An antibody Fv against a Rhodobacterales helix-turn-helix protein

The target, a helix-turn-helix domain-containing protein from Rhodobacterales, presents a surface where lysines, arginines and glutamates lie among hydrophobic side chains. A binder has to cover the nonpolar parts while compensating the charges it takes out of water. All structures and binding changes here are computed, not measured.

Target: MPKLNRFEWLKAVLQSADLNSSTKAVASALSVQFANDKTGQLNPSLKTLDEFLAGMSLATIKRCLKQLVEFGWLFRSEGRGAGNHTEYDFRAPAKIIPFRPKK

Starting Fv: VH: QVQLVQSGAEVKKPGSSVKVSCKASGGGSSAYLVGWVRQAPGQGLEWVGSVIPFTGRTNYARKFQGRVTITADKSSNIAYMELTSLRFEDTAVYYCARDEPFDTDDDDDPDPRGMAVWGQGTTVTVSS VL: QSALTQPPSASGSPGQSVTISCTGTYNDDDGYQYVSWYQQHAGKVPKLMIFEESNRPSGVPDRFSGSKSGNTASLTVSGLQAEDEADYYCSSENFLLLKNVFGGGTKLTVL

Structure prediction before any mutation:
């Protein structure tokens, strides 16, 4: 899946029919506050994300993050060793396909 | 309610491969995540790997890395698990399982997360 | 290296409470995990009993409860009944990494 700059990514997220409003709010925080354009890294802790998203429960934040992963908007690779880093890669779906049949 | 229907039992020789299918039936939506879990006779549950059908993204348990391939055909709503270089120790029941659809906003009545729906299992026997 | 440790067996008399522990070290303890509990009767497929550490799916009796403190999750079965005799497995899913692990299972016997 192609990588986008964070603002192109956020615009695409906001236009998605698959994601609910709380998930779009979490994505906005990731793009606006936590993405680092210089390093290409996106690695907030859950605590930091929870503190920034006042009024959203930690449970809701986790569900929103899971939705972003399942619809292909986030990718996280494993880190290893003493310099272990966990990163989110911004992604966009190659094609938007409805998941709910209209029948 | 979505049901998962798996392919039938298989008897295989050591060194061969098996490919097990898992189809959602009952007119359900596409799975968000499909996991594969096996259970050898008299043993516990063991995670094999998972796939996100929308993207094709996978991860496998370290034990199976290099021998397992998990795929999903989102257009047909079928997931597959292929295990190669079969050994006697691979004799097990192989299950597919998946999430139900969920709403991220409902803290008071959350939809289930994890392996809420299970297939009936596929018995794979590795025998000479 | 991820491993979840459960006692291999537990027992209780009808009407009593039994608690099954699940203790583990995760490869990546980043907080993006869910702990779940599964019940498996002999010859049957597993059934989800608890998700997100403490939530019950619809249709699971409220005498089944879950909790987590530190690296230990617990499943408590109160008001023990004969049909509760089964194997119980905890699992931990890291949903960002698509990683999962099961505990070794606990055989619950109703005396």
């Amino acid at each position: 899946m192609p990588k986008l700059n964070r603002f192109e990514w956020l615009k695409a997220v906001l236009q998605s029919a698959d994601l609910n409003s709380s998930t779009k709010a979490v994505a906005s925080a990731l793009s606006v506050q936590f993405a680092n354009d210089k390093t290409g890294q996106l690695n907030p802790s859950l605590k930091t994300l929870d503190e920034f998203l006042a009024g959203m429960s930690l449970a809701t934040i986790k569900r929103c993050l899971k939705q972003l992963v399942e619809f292909g908007w986030l990718f996280r690779s494993e880190g290893r060793g003493a310099g272990n880093h966990t990163e989110y890669d911004f992604r966009a779906p190659a094609k938007i396909i409805p998941f709910r049949p209209k029948k | 309610q979505v049901q998962l229907v798996q392919s039938g039992a298989e008897v295989k020789k050591p060194g061969s491969s098996v490919k097990v299918s898992c189809k959602a039936s009952g007119g359900g939506s596409s799975a968000y995540l499909v996991g594969w879990v096996r259970q050898a006779p008299g043993q516990g549950l063991e995670w094999v790997g998972s796939v996100i059908p929308f993207t094709g993204r996978t991860n496998y348990a370290r034990k199976f890395q290099g021998r397992v391939t998990i795929t999903a055909d989102k257009s047909s709503n079928i997931a597959y698990m292929e295990l190669t270089s079969l050994r006697f120790e691979d004799t097990a029941v192989y299950y597919c399982a998946r999430d139900e659809p969920f709403d991220t906003d409902d803290d008071d009545d959350p939809d289930p997360r994890g392996m809420a729906v299970w297939g009936q299992g596929t018995t794979v026997t590795v025998s000479s | 290296q991820s491993a979840l440790t459960q006692p291999p067996s537990a027992s209780g008399s009808p009407g009593q409470s039994v608690t099954i522990s699940c203790t583990g070290t995760y490869n990546d303890d980043d907080g993006y995990q869910y702990v779940s509990w599964y019940q498996q009767h002999a010859g049957k497929v597993p059934k989800l009993m608890i998700f997100e550490e403490s939530n019950r799916p619809s249709g699971v009796p409220d005498r089944f409860s879950g909790s987590k403190s530190g690296n230990t999750a617990s499943l408590t079965v109160s008001g023990l009944q004969a049909e509760d005799e089964a194997d119980y497995y905890c699992s931990s899913e890291n949903f960002l990494l698509l990683k999962n692990v099961f505990g070794g299972g606990t055989k619950l016997t109703v005396l």

Numbering is sequential along each chain and follows no antibody scheme. Binder residues carry VH or VL, and all others belong to the target. The parent is the best design so far.

The first step combines VL Gly31Gln and VL Phe95Pro, which in silico should lower affinity sharply. VL Gly31 only grazes Leu46 and Lys62, whereas VL Phe95, in CDR-L3, lies against Lys62, Leu65 and Lys66. The variant has no reliable pose, so either the lost ring or an altered loop backbone could be responsible.

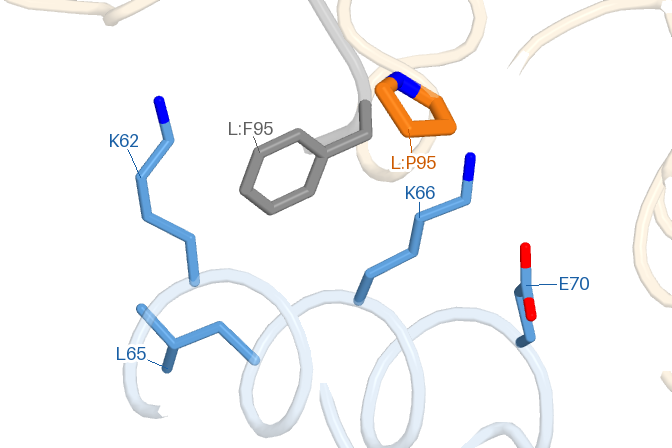
VL Phe95Pro overlaid on the parent's pose, with the old side chain gray, the new one orange, and target Lys62, Leu65, Lys66 and Glu70 blue. Here and below, any dashes link polar atoms that lie close in one sampled model; some don't hold up in repeat predictions, and the text doesn't count them.

For VH Phe102Asn with VL Tyr34Phe, the prediction is improved binding. VH Phe102 only brushes Arg63 and Glu70, and the asparagine makes no lasting contact. The ring at VL 34 stays on Lys62 without its hydroxyl. The pose shifts, giving VH Asp108 in CDR-H3 backbone hydrogen bonds to Ser21 and Ser22 and relieving the close approach of VH Arg113 to the like-charged Arg63. That rearrangement plausibly explains the gain, and both mutations are carried forward.

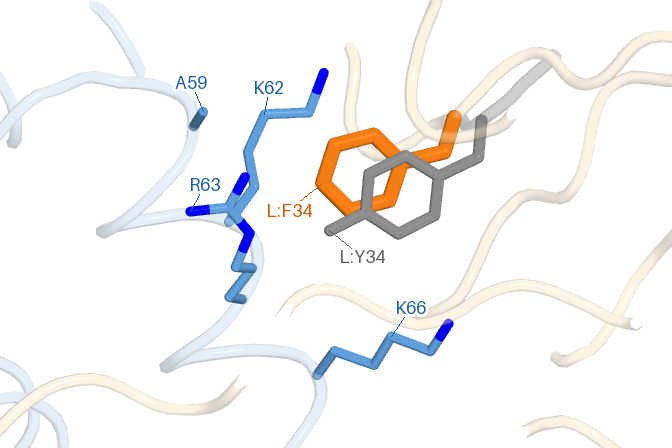
VL Tyr34Phe beside target Ala59, Lys62, Arg63 and Lys66.

VH Tyr32Trp, VH Asp108Asn and VL Tyr32Glu are expected to make the Fv stick far less tightly. VH Tyr32 scarcely reaches Glu70, but VH Asp108 holds Ser21 and Ser22. VL Tyr32, in CDR-L1, nestles among Leu46, Leu65, Thr86 and Tyr88, hydrogen bonding to Tyr88 and the Pro44 backbone. A carboxylate probably suits that largely nonpolar pocket poorly, though no dependable pose emerges to confirm it.

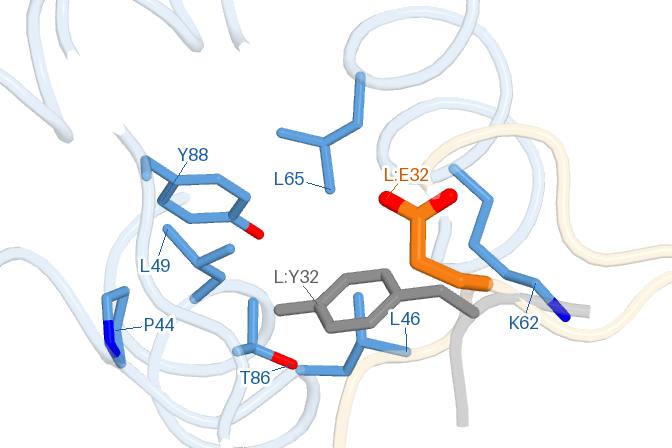
VL Tyr32Glu overlaid on the parent's pose, among target Pro44, Leu46, Leu65, Thr86 and Tyr88.

The VH Arg57Asn and VH Pro110Leu pair badly hurts predicted binding. VH 57 still touches Phe75 but loses its hydrogen bond to the Arg76 backbone. VH Pro110 fits against Asn20, Arg63, Cys64 and Gln67, while leucine reaches only Arg63. The VH Asp108 backbone bonds also go, suggesting that the proline helps shape CDR-H3.

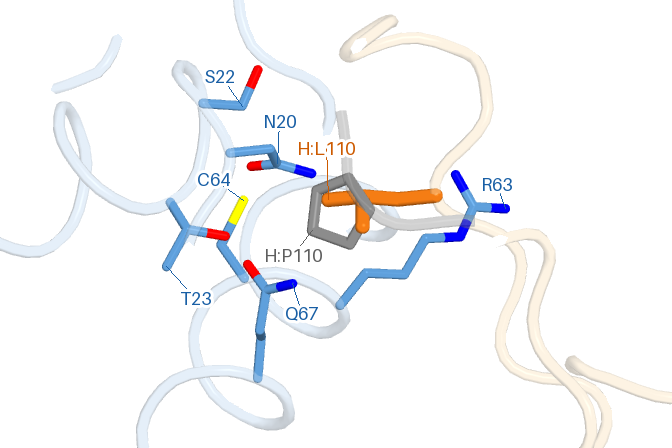
VH Pro110Leu with target Asn20, Arg63, Cys64 and Gln67.

With VH Pro112Arg and VL Phe95Leu, modelled binding seems weaker than the parent's. The arginine trades proline's contact with Arg63 for packing on Lys66 and a salt bridge to Glu70, but VH Arg113 loses its own bridge to that glutamate. The leucine keeps Lys66 and gives up Lys62 and Leu65. Apparently one salt bridge merely replaces another while nonpolar coverage shrinks.

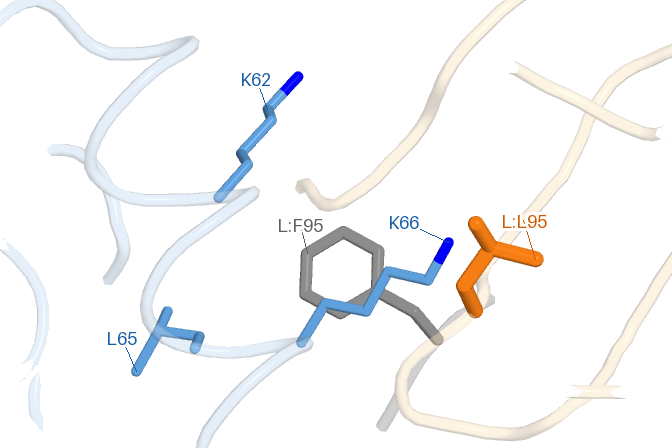
VL Phe95Leu against target Lys62, Leu65 and Lys66.

VH Thr55Met, VL Phe34Leu and VL Lys99Pro yield a much looser binder in the prediction. In the parent, VH Thr55 skims Glu70, Phe71 and Gly72, VL Phe34 rests on Lys62, and VL Lys99 pairs with Glu78. The variant cannot be placed with confidence, but removing a ring and a salt bridge together is a plausible cost.

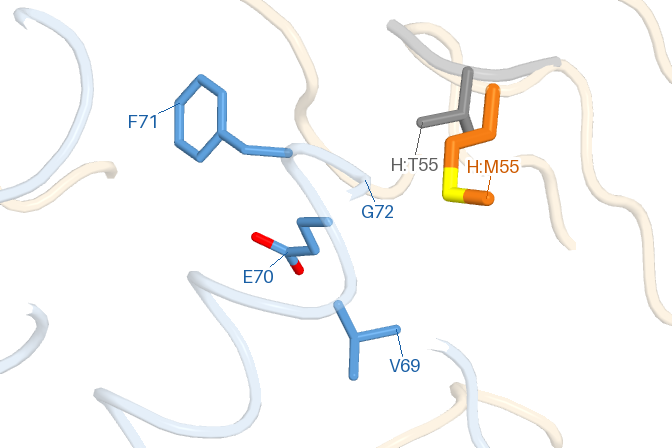
VH Thr55Met near target Val69, Glu70, Phe71 and Gly72.

In silico, VH Phe54Leu, VH Asp103Pro and VL Gln33Asp should raise affinity. The leucine, in CDR-H2, keeps Phe71 and lets go of Pro93. VH 103 has no stable contact before or after, and VL 33 retains its backbone hydrogen bond to Lys62. These contacts explain little, but elsewhere VH Ala31 now meets Glu70 and VH Asp108 bonds more extensively to Ser21. Proline may steady CDR-H3, and aspartate may suit the nearby positive charge. All three mutations join the parent.

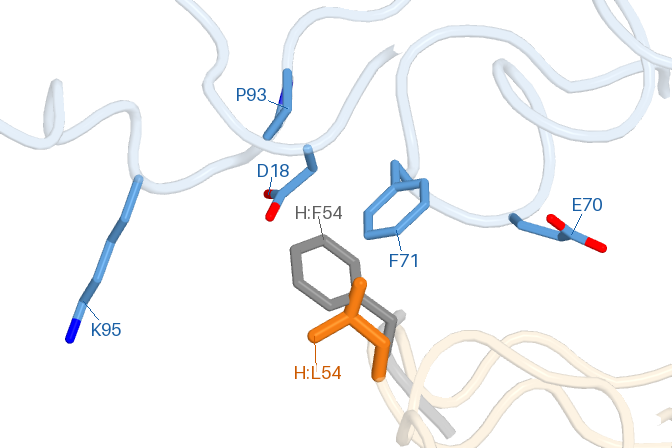
VH Phe54Leu with target Glu70, Phe71 and Pro93.

For VH Pro110Val with VL Leu97Ser, the model gives severely impaired binding. Valine leaves the proline's niche and only grazes Asn20, while VH Asp107 and VH Asp108 lose backbone bonds to Asn20 and Ser21. VL Leu97 lies along Arg76 and Glu78, but the short, polar serine hardly reaches Arg76. Both losses of packing could contribute.

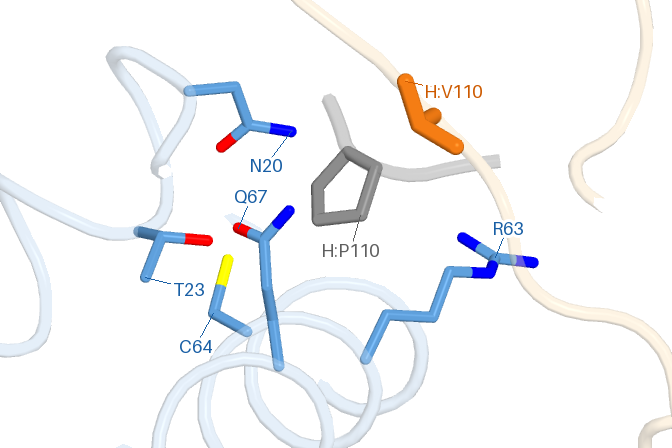
VH Pro110Val with target Asn20, Arg63, Cys64 and Gln67.

Computed binding for VL Glu52Asp with VL Leu97Ser appears far weaker than for the parent. VL Glu52, in CDR-L2, packs and pairs with Arg63, whereas the shorter aspartate pairs with Lys62, so keeping the charge does not keep the partner. The serine again gives up the packing on Arg76 and Glu78.

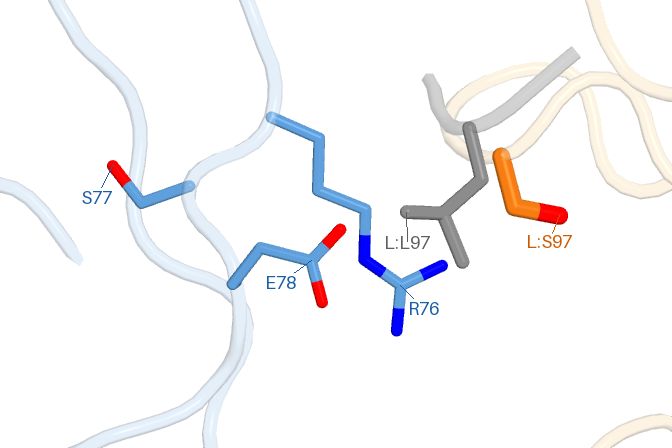
VL Leu97Ser beside target Arg76, Ser77 and Glu78.

VH Asp111Glu, VL Tyr32Phe and VL Leu97Tyr are predicted to yield a far looser binder. VH 111 loses only a marginal touch on Arg63. Phenylalanine at VL 32 preserves the pocket packing but cannot make tyrosine's hydrogen bonds to Tyr88 and the Pro44 and Leu46 backbones. VL Tyr97 packs on and bonds to Arg76 but leaves Glu78. The missing pocket hydroxyl is a reasonable suspect, although it is not tested alone.

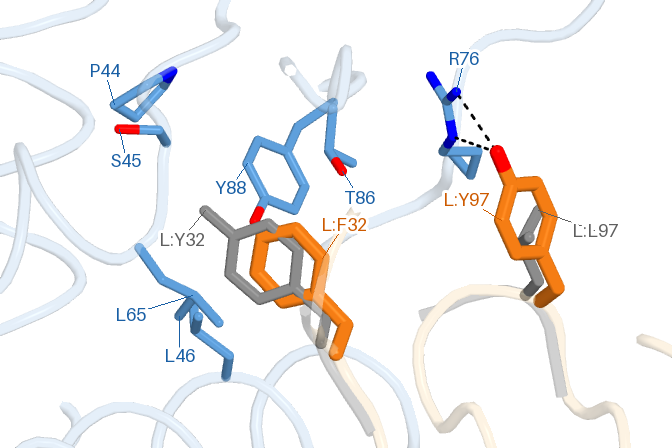
VL Tyr32Phe and VL Leu97Tyr with target Pro44, Leu46, Leu65, Arg76 and Tyr88.

VH Pro112Glu, VL Leu97Ser and VL Leu98Tyr make the modelled Fv hold on much less tightly. VH Pro112 rests on Arg63, yet glutamate finds no steady partner despite its complementary charge. VL Tyr98 packs on Val69, which leucine only brushed, but VH Ile52 loses that same residue, and the serine again falls away from Arg76 and Glu78.

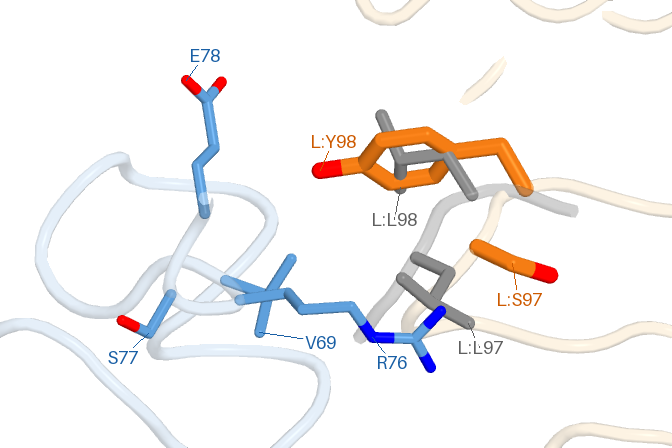
VL Leu97Ser and VL Leu98Tyr with target Val69, Arg76, Ser77 and Glu78.

The VL Tyr32His and VL Asp33Leu mutations greatly hurt expected binding. Histidine, smaller and more polar, keeps none of tyrosine's pocket contacts. VL Leu33 retains the backbone bond to Lys62 but removes a negative charge. CDR-H3 bonds to Asn20 and Ser21 also disappear, so the disturbance seems to spread across the interface.

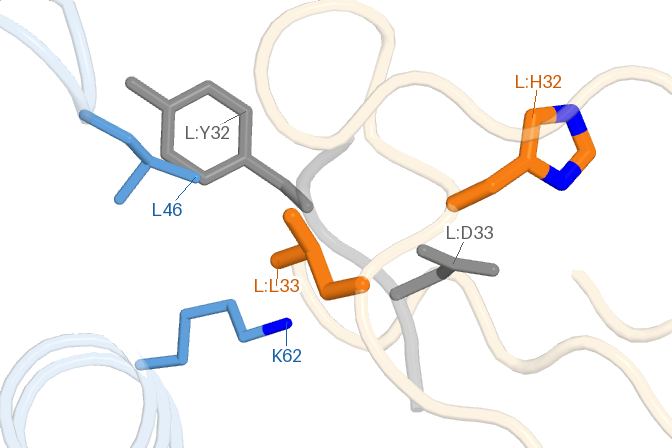
VL Tyr32His and VL Asp33Leu near target Leu46 and Lys62, with the parent overlaid on the new pose.

With VH Thr55Met, VH Arg113Lys and VL Glu52Gln, predicted binding falls far below the parent's. Methionine packs on Phe71 and Gly72, which threonine only skimmed. VH Arg113 bonds to the Arg63 backbone, lies on Lys66 and bridges to Glu70, and lysine does none of this, perhaps for want of the branched guanidinium group. VL Gln52 exchanges the Arg63 salt bridge for a hydrogen bond to Lys62, and the pose shifts.

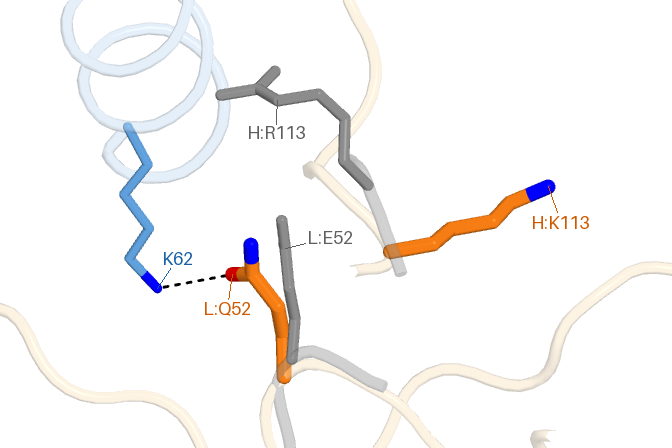
VH Arg113Lys and VL Glu52Gln with target Lys62, the parent overlaid on the new pose.

VL Tyr32Trp and VL Lys99Asn yield a looser binder in the model. Tryptophan stays in the pocket, bonds to Tyr88 and reaches Leu74, but loses Thr86 and the bonds to the Pro44 and Leu46 backbones. The neutral asparagine gives up the Glu78 salt bridge. Either change could account for the drop.

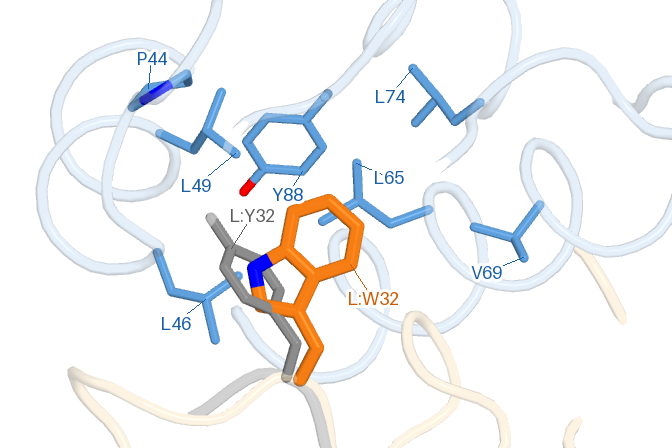
VL Tyr32Trp among target Pro44, Leu46, Leu65, Leu74 and Tyr88.

The best design overall comes from the seventh step and carries VH Phe54Leu, VH Phe102Asn, VH Asp103Pro, VL Gln33Asp and VL Tyr34Phe. It is predicted to bind far better than the starting Fv, with a confidently modelled interface.

Final Fv: VH: QVQLVQSGAEVKKPGSSVKVSCKASGGGSSAYLVGWVRQAPGQGLEWVGSVIPLTGRTNYARKFQGRVTITADKSSNIAYMELTSLRFEDTAVYYCARDEPNPTDDDDDPDPRGMAVWGQGTTVTVSS VL: QSALTQPPSASGSPGQSVTISCTGTYNDDDGYDFVSWYQQHAGKVPKLMIFEESNRPSGVPDRFSGSKSGNTASLTVSGLQAEDEADYYCSSENFLLLKNVFGGGTKLTVL

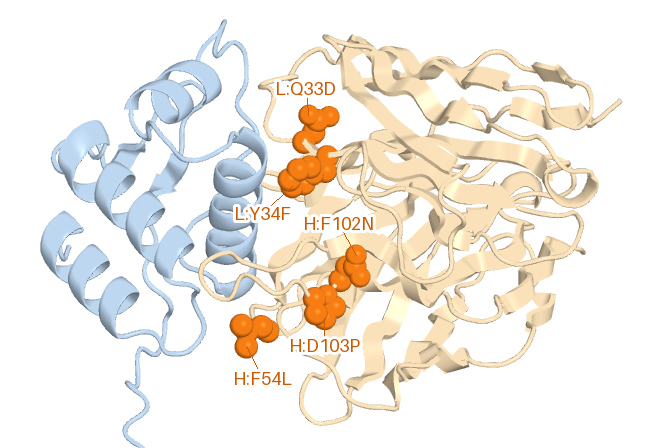
The final complex, with the target pale blue, the Fv pale orange and the mutated side chains as orange spheres.

The predictions favor a binder that pairs the target's charges and also packs against the long side chains bearing them. VL Glu52 meets Arg63, VH Asp99 and VL Glu93 meet Lys66, VL Asp30 meets Arg76, VH Arg113 meets Glu70, and VL Lys99 meets Glu78. Tyrosine at VL 32 supplies both ring and hydroxyl to the Leu46 pocket, phenylalanines at VL 34 and VL 95 cover Lys62 and Lys66, and VL Leu97 spans Arg76 and Glu78. In CDR-H3, the favored arrangement sets VH Pro110 and VH Pro112 against Arg63, with the preceding backbone bonded to Asn20, Ser21 and Ser22.

Because every step changes several residues, these preferences remain inferences. They argue against replacing the pocket tyrosine or the contacting prolines, shrinking the CDR-L3 hydrophobic residues, or treating side chains of like charge as interchangeable. The predicted gains come with mutations that largely preserve their own contacts while CDR-H3 makes more hydrogen bonds to the target.